Designing a minibinder for a Streptomyces helix-turn-helix protein

The target is a helix-turn-helix domain-containing protein from Streptomyces.

Target sequence: MGEQSTSSLDLITTKELAAILRKTPNAVRIMRHRGEGPVGTRHGKEVLYDRQVVRRWLAAKTASDVLAQRAAA

Starting binder sequence: QNIDDVSLDDILDMALRVLRGISGSASRRSIARKMTESVRLIRDAYREDGADALADPELRRVFFDNLRYAARRAAEQGSADGAALLRLLQ

The two are predicted to dock like this:
Amino acid sequence: MGEQSTSSLDLITTKELAAILRKTPNAVRIMRHRGEGPVGTRHGKEVLYDRQVVRRWLAAKTASDVLAQRAAA
Amino acid sequence: QNIDDVSLDDILDMALRVLRGISGSASRRSIARKMTESVRLIRDAYREDGADALADPELRRVFFDNLRYAARRAAEQGSADGAALLRLLQ
Repeated sequence: MGEQSTSSLDLITTKELAAILRKTPNAVRIMRHRGEGPVGTRHGKEVLYDRQVVRRWLAAKTASDVLAQRAAA
Repeated sequence: QNIDDVSLDDILDMALRVLRGISGSASRRSIARKMTESVRLIRDAYREDGADALADPELRRVFFDNLRYAARRAAEQGSADGAALLRLLQ
């Protein structure tokens, strides 16, 4: 359990992640349901995302999109 | 479809009956995962954003499509409960 984590200030909710990704909270839930997006961890009744995990996921997503764009060109 | 006469709790109970009736196999684990994940999708949306979140057409489509798919797979493997759930969801 992450109950003793001192990094809880770096954890964000589904709603906050949705705002960062410019998606609805339900779109983030669907993304997680499909095994997509940054990895989140269930902490009791909610799913929380580590900001560093989100940042790494965004960086990897950007690199993948650039490669796919160049391949299609 | 008379889905309004069947509560979410009743749908979840039917899904659990399907899970208990399926013989152990790789297909059973995949069906169980799909049903469990679909249930959690709805519960998380309701818990975090309330009943209005459940009116979202995209969320409802994903939930019912996944549950219907899992029920169909269970029925194909001989689950009478899977066939019953599938009829309910159509």

All the structures and binding effects described here are inferred by computation, and none has been measured.

We begin with Ala80Glu, in the binder's fifth helix, and predicted binding is essentially unchanged. Neither the alanine nor the glutamate makes steady contact with the target, so the new charge has no evident partner. The starting design remains our baseline, the best design so far, on which each variant is built.

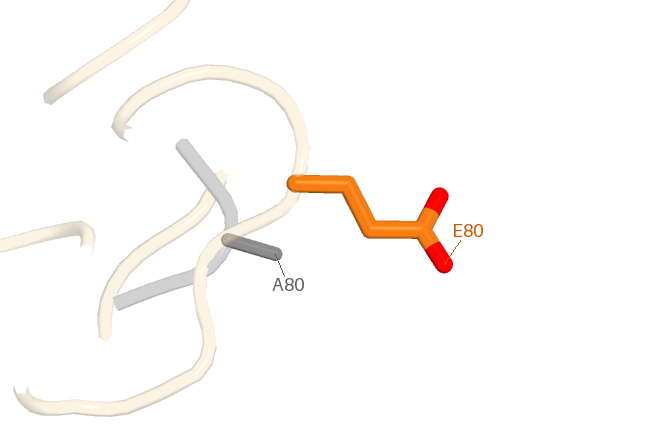
Ala80Glu is shown with no target residue near enough to draw; in the close-ups, old side chains are gray, new ones orange and target residues blue. The close-ups each come from a single predicted structure, whose polar contacts are dashed; the text counts only contacts that most of the models share.

Next come Arg40Gln and Asp49Trp, both in the second helix, and predicted affinity decreases sharply. In the baseline, binder Arg40 lies near the like charge of target Arg42, while Asp49 forms a salt bridge with target Arg29. The variant has no reliable modelled pose. Trading that salt bridge for a bulky, uncharged ring is a plausible cause, but we cannot separate the two changes.

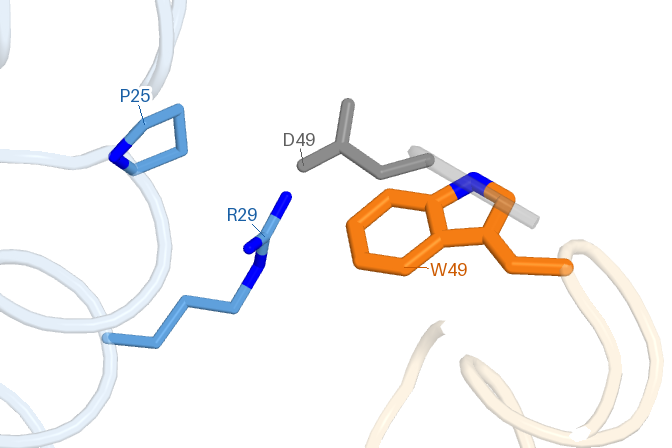
Asp49Trp is shown near target Pro25 and Arg29, with the variant laid onto the earlier design's pose.

The pair Arg47Glu and Asp81Glu is predicted to be helpful. Binder Arg47, in the second helix, lies close to target Arg42 and rests against target Lys45, whereas the glutamate only grazes Lys45. Position 81, in the fifth helix, has no lasting contact either way. Relief of charge repulsion is one possible reading, though neither change is tested alone. Both go into the new baseline.

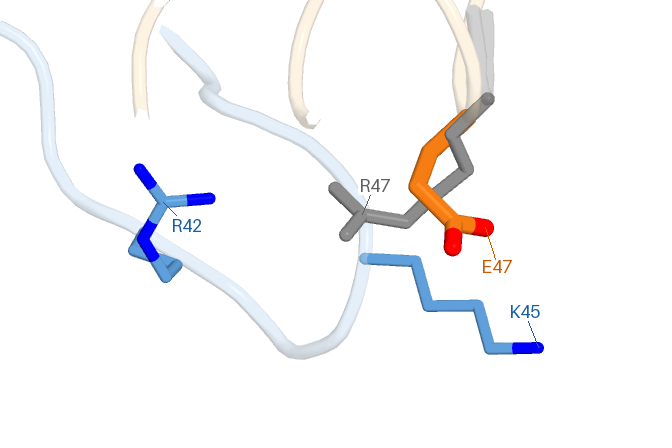
Arg47Glu is shown with target Arg42 and Lys45.

One residue along, Glu48His is computed to be strongly unfavorable. The binder's glutamate forms a salt bridge with target Arg29, lies against Glu46 and hydrogen-bonds to the backbone of Val47. Histidine makes hydrogen bonds to target Glu46 and the backbone of Lys45, but the salt bridge is gone. The new bonds apparently cannot replace a negative charge beside Arg29.

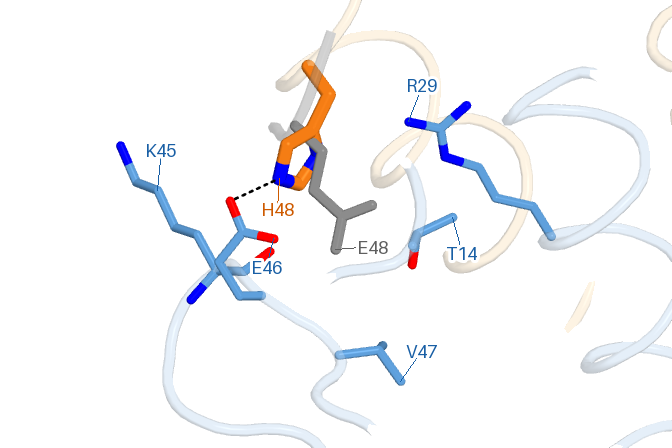
Glu48His is shown with target Thr14, Arg29, Lys45, Glu46 and Val47.

With Leu41Gln, also in the second helix, predicted binding is greatly reduced. The leucine nestles against target Arg29, Ile30 and His33, and with glutamine the complex cannot be modelled with confidence. The side chains are similar in size, so the likely problem is polarity: an amide is poorly suited to covering an isoleucine, a histidine ring and the hydrocarbon stem of an arginine.

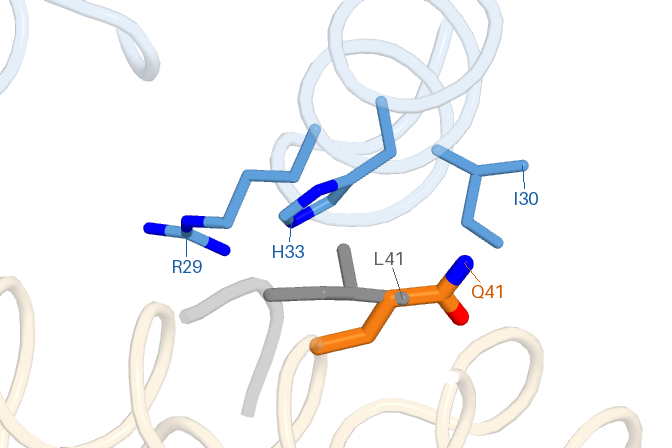
Leu41Gln is shown with target Arg29, Ile30 and His33.

Combining Glu47Ile with Glu48Asp is expected to hurt. Isoleucine loses the glancing contact that Glu47 has with target Lys45. The shorter Asp48 keeps the salt bridge to target Arg29 but gives up the contacts with Glu46 and Val47. Elsewhere, binder Glu58 gains a salt bridge to target Arg34, and binder Leu41 comes away from Ile30. This variant alone cannot tell us which change is responsible.

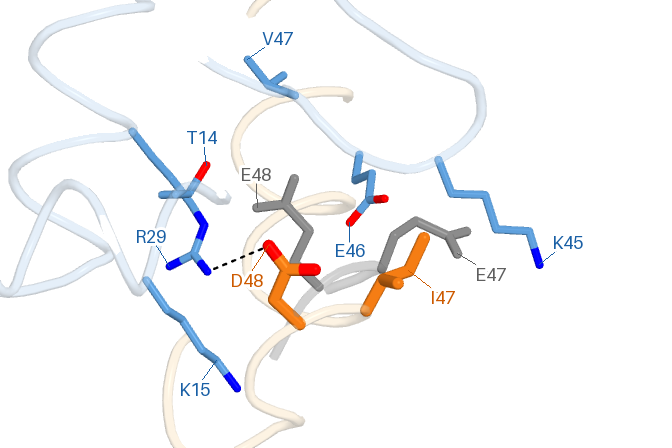
Glu47Ile and Glu48Asp are shown with target Thr14, Lys15, Arg29, Lys45, Glu46 and Val47.

When we take Glu37Lys together with Ala53Glu, predicted affinity decreases steeply. Binder Glu37, in the second helix, just brushes target His33, and Ala53, in the third, hydrogen-bonds through its backbone to target Asn26. No dependable pose emerges for the variant. Lysine may be unwelcome near this arginine-rich surface, or glutamate may crowd the close approach to Asn26; either or both could matter.

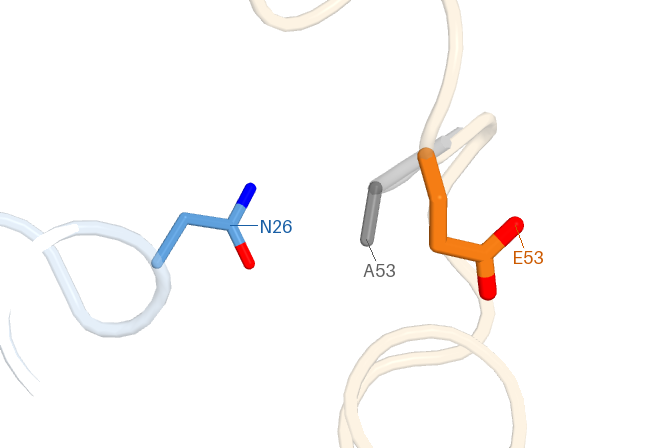
Ala53Glu is shown with target Asn26.

Now consider Glu47Asp with Glu48Asp, which is predicted to be harmless but brings no gain, so the baseline stays. Binder Asp47 has no steady contact, while Asp48 lies against target Arg29 and retains the salt bridge. This suggests that charge matters more than length at position 48. The earlier Asp48 variant differs only in having Ile47, which implicates the isoleucine in that result, perhaps because it leaves a greasy side chain exposed.

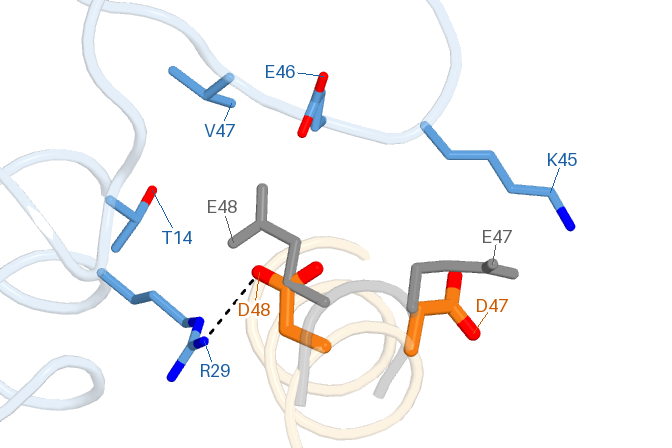
Glu47Asp and Glu48Asp are shown with target Thr14, Arg29, Lys45, Glu46 and Val47.

Ala45Val, in the second helix, is computed to be unfavorable. Both side chains sit against target Arg29, but the surrounding contacts shift. Binder Arg43 now approaches target Arg42 in place of binder Arg40, Asp44 gains a salt bridge to target Arg32, and Glu48 hydrogen-bonds to target Thr14. The branched valine may be too large for the space, nudging the helix out of position.

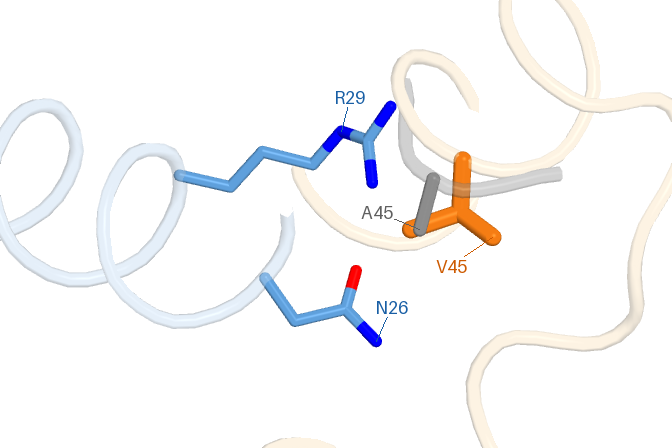
Ala45Val is shown with target Asn26 and Arg29.

Returning to position 47, Glu47His leaves predicted binding about the same. Histidine settles against target Lys45, which the glutamate hardly reaches, yet the closer contact brings no clear benefit. The negative charge seems dispensable here, and the baseline keeps Glu47.

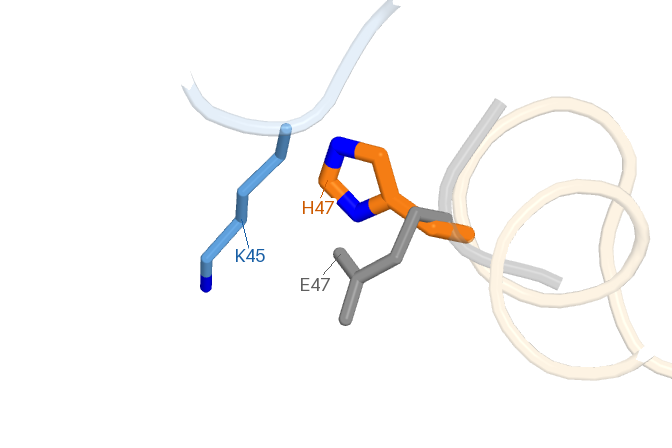
Glu47His is shown with target Lys45.

In the fourth helix, Leu59Ile is predicted to be harmful. Either residue leans on target Asn26. Elsewhere, binder Glu47 gains a salt bridge to target Arg42, Glu48 gains a hydrogen bond to target Thr14, and Arg40 moves away from target Arg42. These contacts do not explain the loss. Isoleucine branches closer to the backbone and is less at home in a helix, so shape may be the issue.

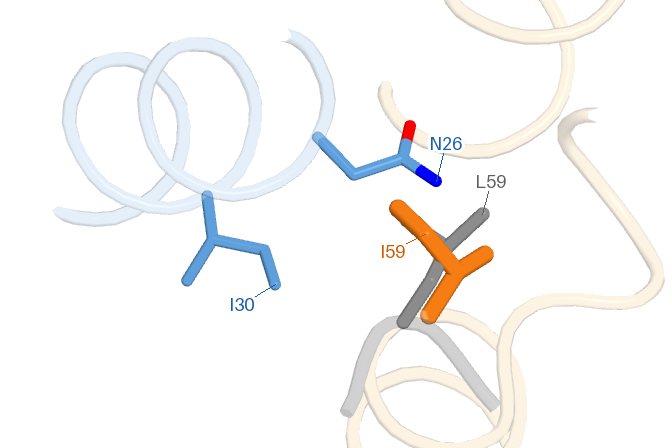
Leu59Ile is shown with target Asn26 and Ile30.

For Leu41Asp paired with Asn66Gln, predicted binding is much reduced. Binder Asp41 exchanges the leucine's packing against target Arg29, Ile30 and His33 for salt bridges to Arg32 and Arg42. In the fourth helix, Gln66 touches His33 but lacks the asparagine's hydrogen bond to it.

The wider interface rearranges too. Binder Glu37 also pairs with target Arg32 and Arg42, and Ser38 hydrogen-bonds to His33, while binder Asp49 lets go of Arg29 and Asp56 loses its hydrogen bond to Asn26. Given the Leu41Gln result, losing the leucine is the likelier culprit, although Gln66 may contribute. New salt bridges do not guarantee a better design.

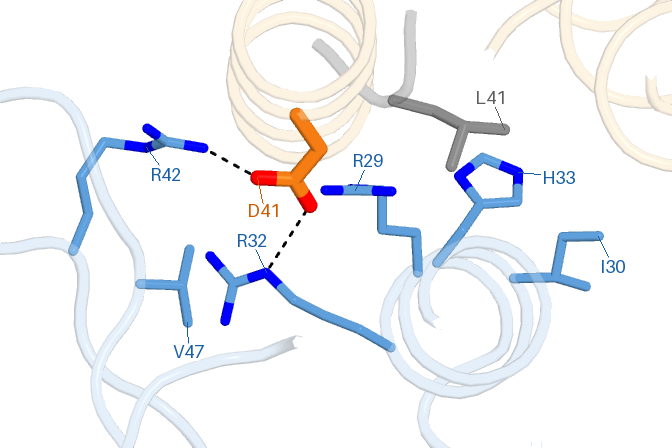
Leu41Asp is shown with target Arg29, Ile30, Arg32, His33, Arg42 and Val47.

With Asn66Asp on its own, predicted affinity increases. The binder's side chain hydrogen-bonds to target His33 both before and after, and its shape hardly alters. A carboxylate may be a stronger acceptor for the histidine, and its charge may suit the positive surface nearby. Asp66 joins the baseline.

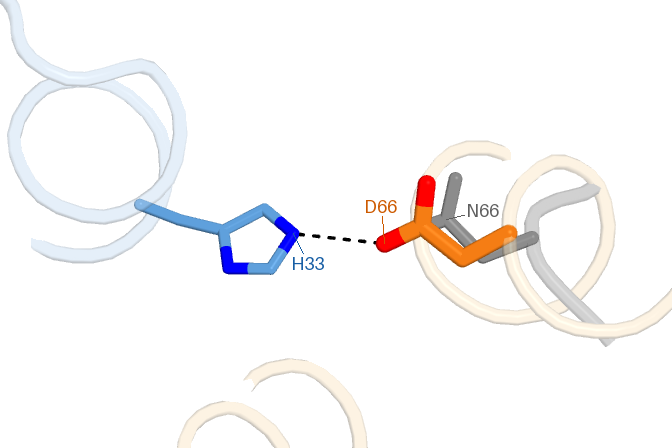
Asn66Asp is shown with target His33.

Asp52Glu, in the third helix, makes no real difference to predicted binding. The side chain grows longer and keeps its charge, but neither version holds a contact with the target. The baseline is left as it is.

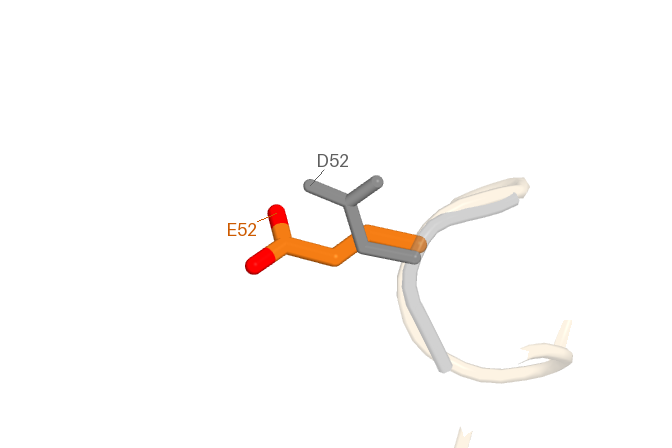
Asp52Glu is shown with no target residue near enough to draw.

Its neighbor's change, Ala51Pro, is computed to be neutral, and is not carried forward. Position 51 stays clear of the target with either residue. Proline often disrupts helices, but this site lies near the beginning of the third helix, where the ring is usually easier to accommodate.

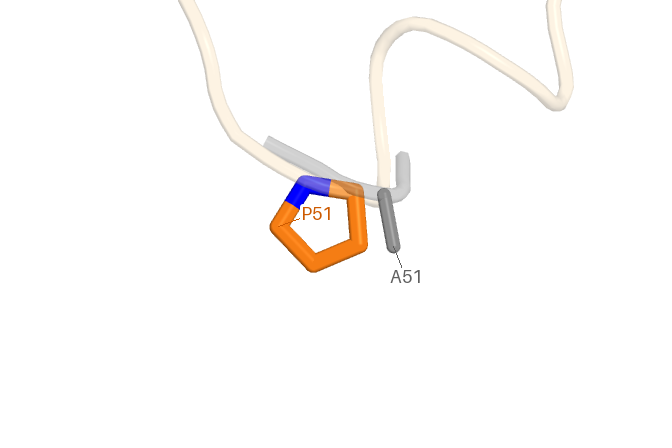
Ala51Pro is shown without target residues, since none lies close by.

Glu47Arg together with Asp52Glu is expected to help. In the current baseline, Glu47 has no steady contact. The restored arginine lies along target Lys45 and hydrogen-bonds to its backbone, despite being near the positive Arg42. Binder Glu48 also gains a backbone hydrogen bond to target Lys15, while Glu52 stays out of contact. Both changes enter the baseline.

Because Asp52Glu alone is neutral on the same background, the arginine probably supplies the gain, perhaps through its reach to the Lys45 loop. That cautions us against crediting the earlier Arg47Glu pair to charge relief alone. The preference at position 47 may depend on the rest of the binder.

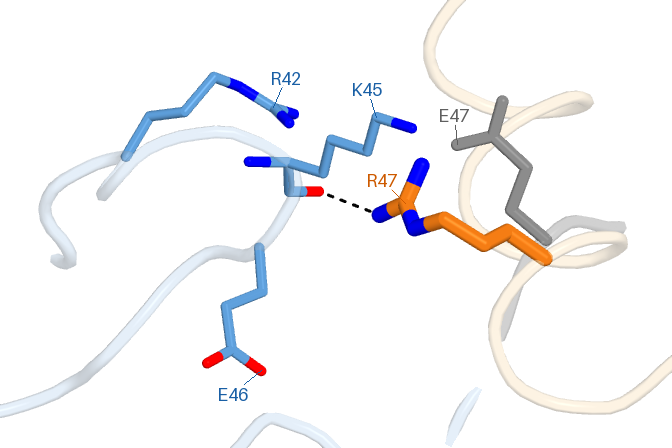
Glu47Arg is shown with target Arg42, Lys45 and Glu46.

The combination of Asp49Asn and Val62Met is predicted to be very harmful. Binder Asp49 now forms salt bridges with target Lys15 and Arg29, and Val62, in the fourth helix, sits against target Ile30. The variant cannot be placed reliably on the target. Asparagine removes the charge, and methionine may overfill the space beside Ile30. Both variants that replace Asp49 fare badly, but each carries a second change, so its importance remains an inference.

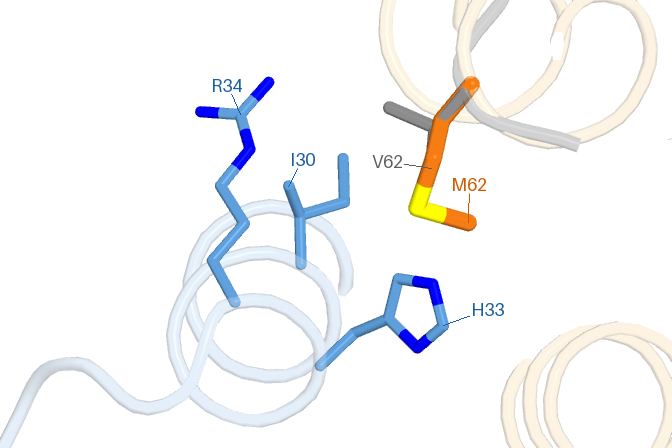
Val62Met is shown with target Ile30, His33 and Arg34.

The best design overall is therefore the baseline reached with Glu47Arg and Asp52Glu. Position 47 is back to its original arginine, so the net changes are Asp52Glu, Asn66Asp and Asp81Glu. Predicted binding is greatly improved over the start, and the interface is modelled with confidence.

Final binder sequence: QNIDDVSLDDILDMALRVLRGISGSASRRSIARKMTESVRLIRDAYREDGAEALADPELRRVFFDDLRYAARRAAEQGSAEGAALLRLLQ

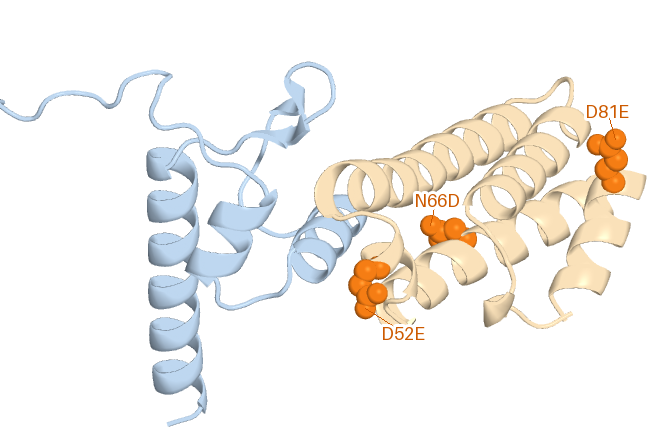
The whole final complex is shown with the target in pale blue, the binder in pale orange and the side chains that differ from the start as orange spheres.

So what does this target want? The predictions favor nonpolar packing from the binder's second and fourth helices: Leu41 against target Arg29 and His33, a small Ala45 against Arg29, Leu59 against Asn26 and Ile30, and Val62 against Ile30. Around these, they favor acidic side chains: glutamate or possibly aspartate at 48 for Arg29, Asp49 for Arg29 and Lys15, and Asp66 for His33.

Binder Asp44 and Glu58 also pair with target Arg42 and Arg34, and Asp56 and the Ala53 backbone hold target Asn26, though none of these roles is tested in isolation. Position 47 accepts several polar residues, with arginine favored in the final setting, while positions 51, 52 and 80 tolerate the changes tried.

The predictions argue against a polar residue at 41, against branching near the backbone at 45 and 59 and probably at 47, and against removing the negative charge at 48 and probably at 49. Above all, they favor preserving the packing and charge pairing around target Arg29 over collecting new contacts elsewhere.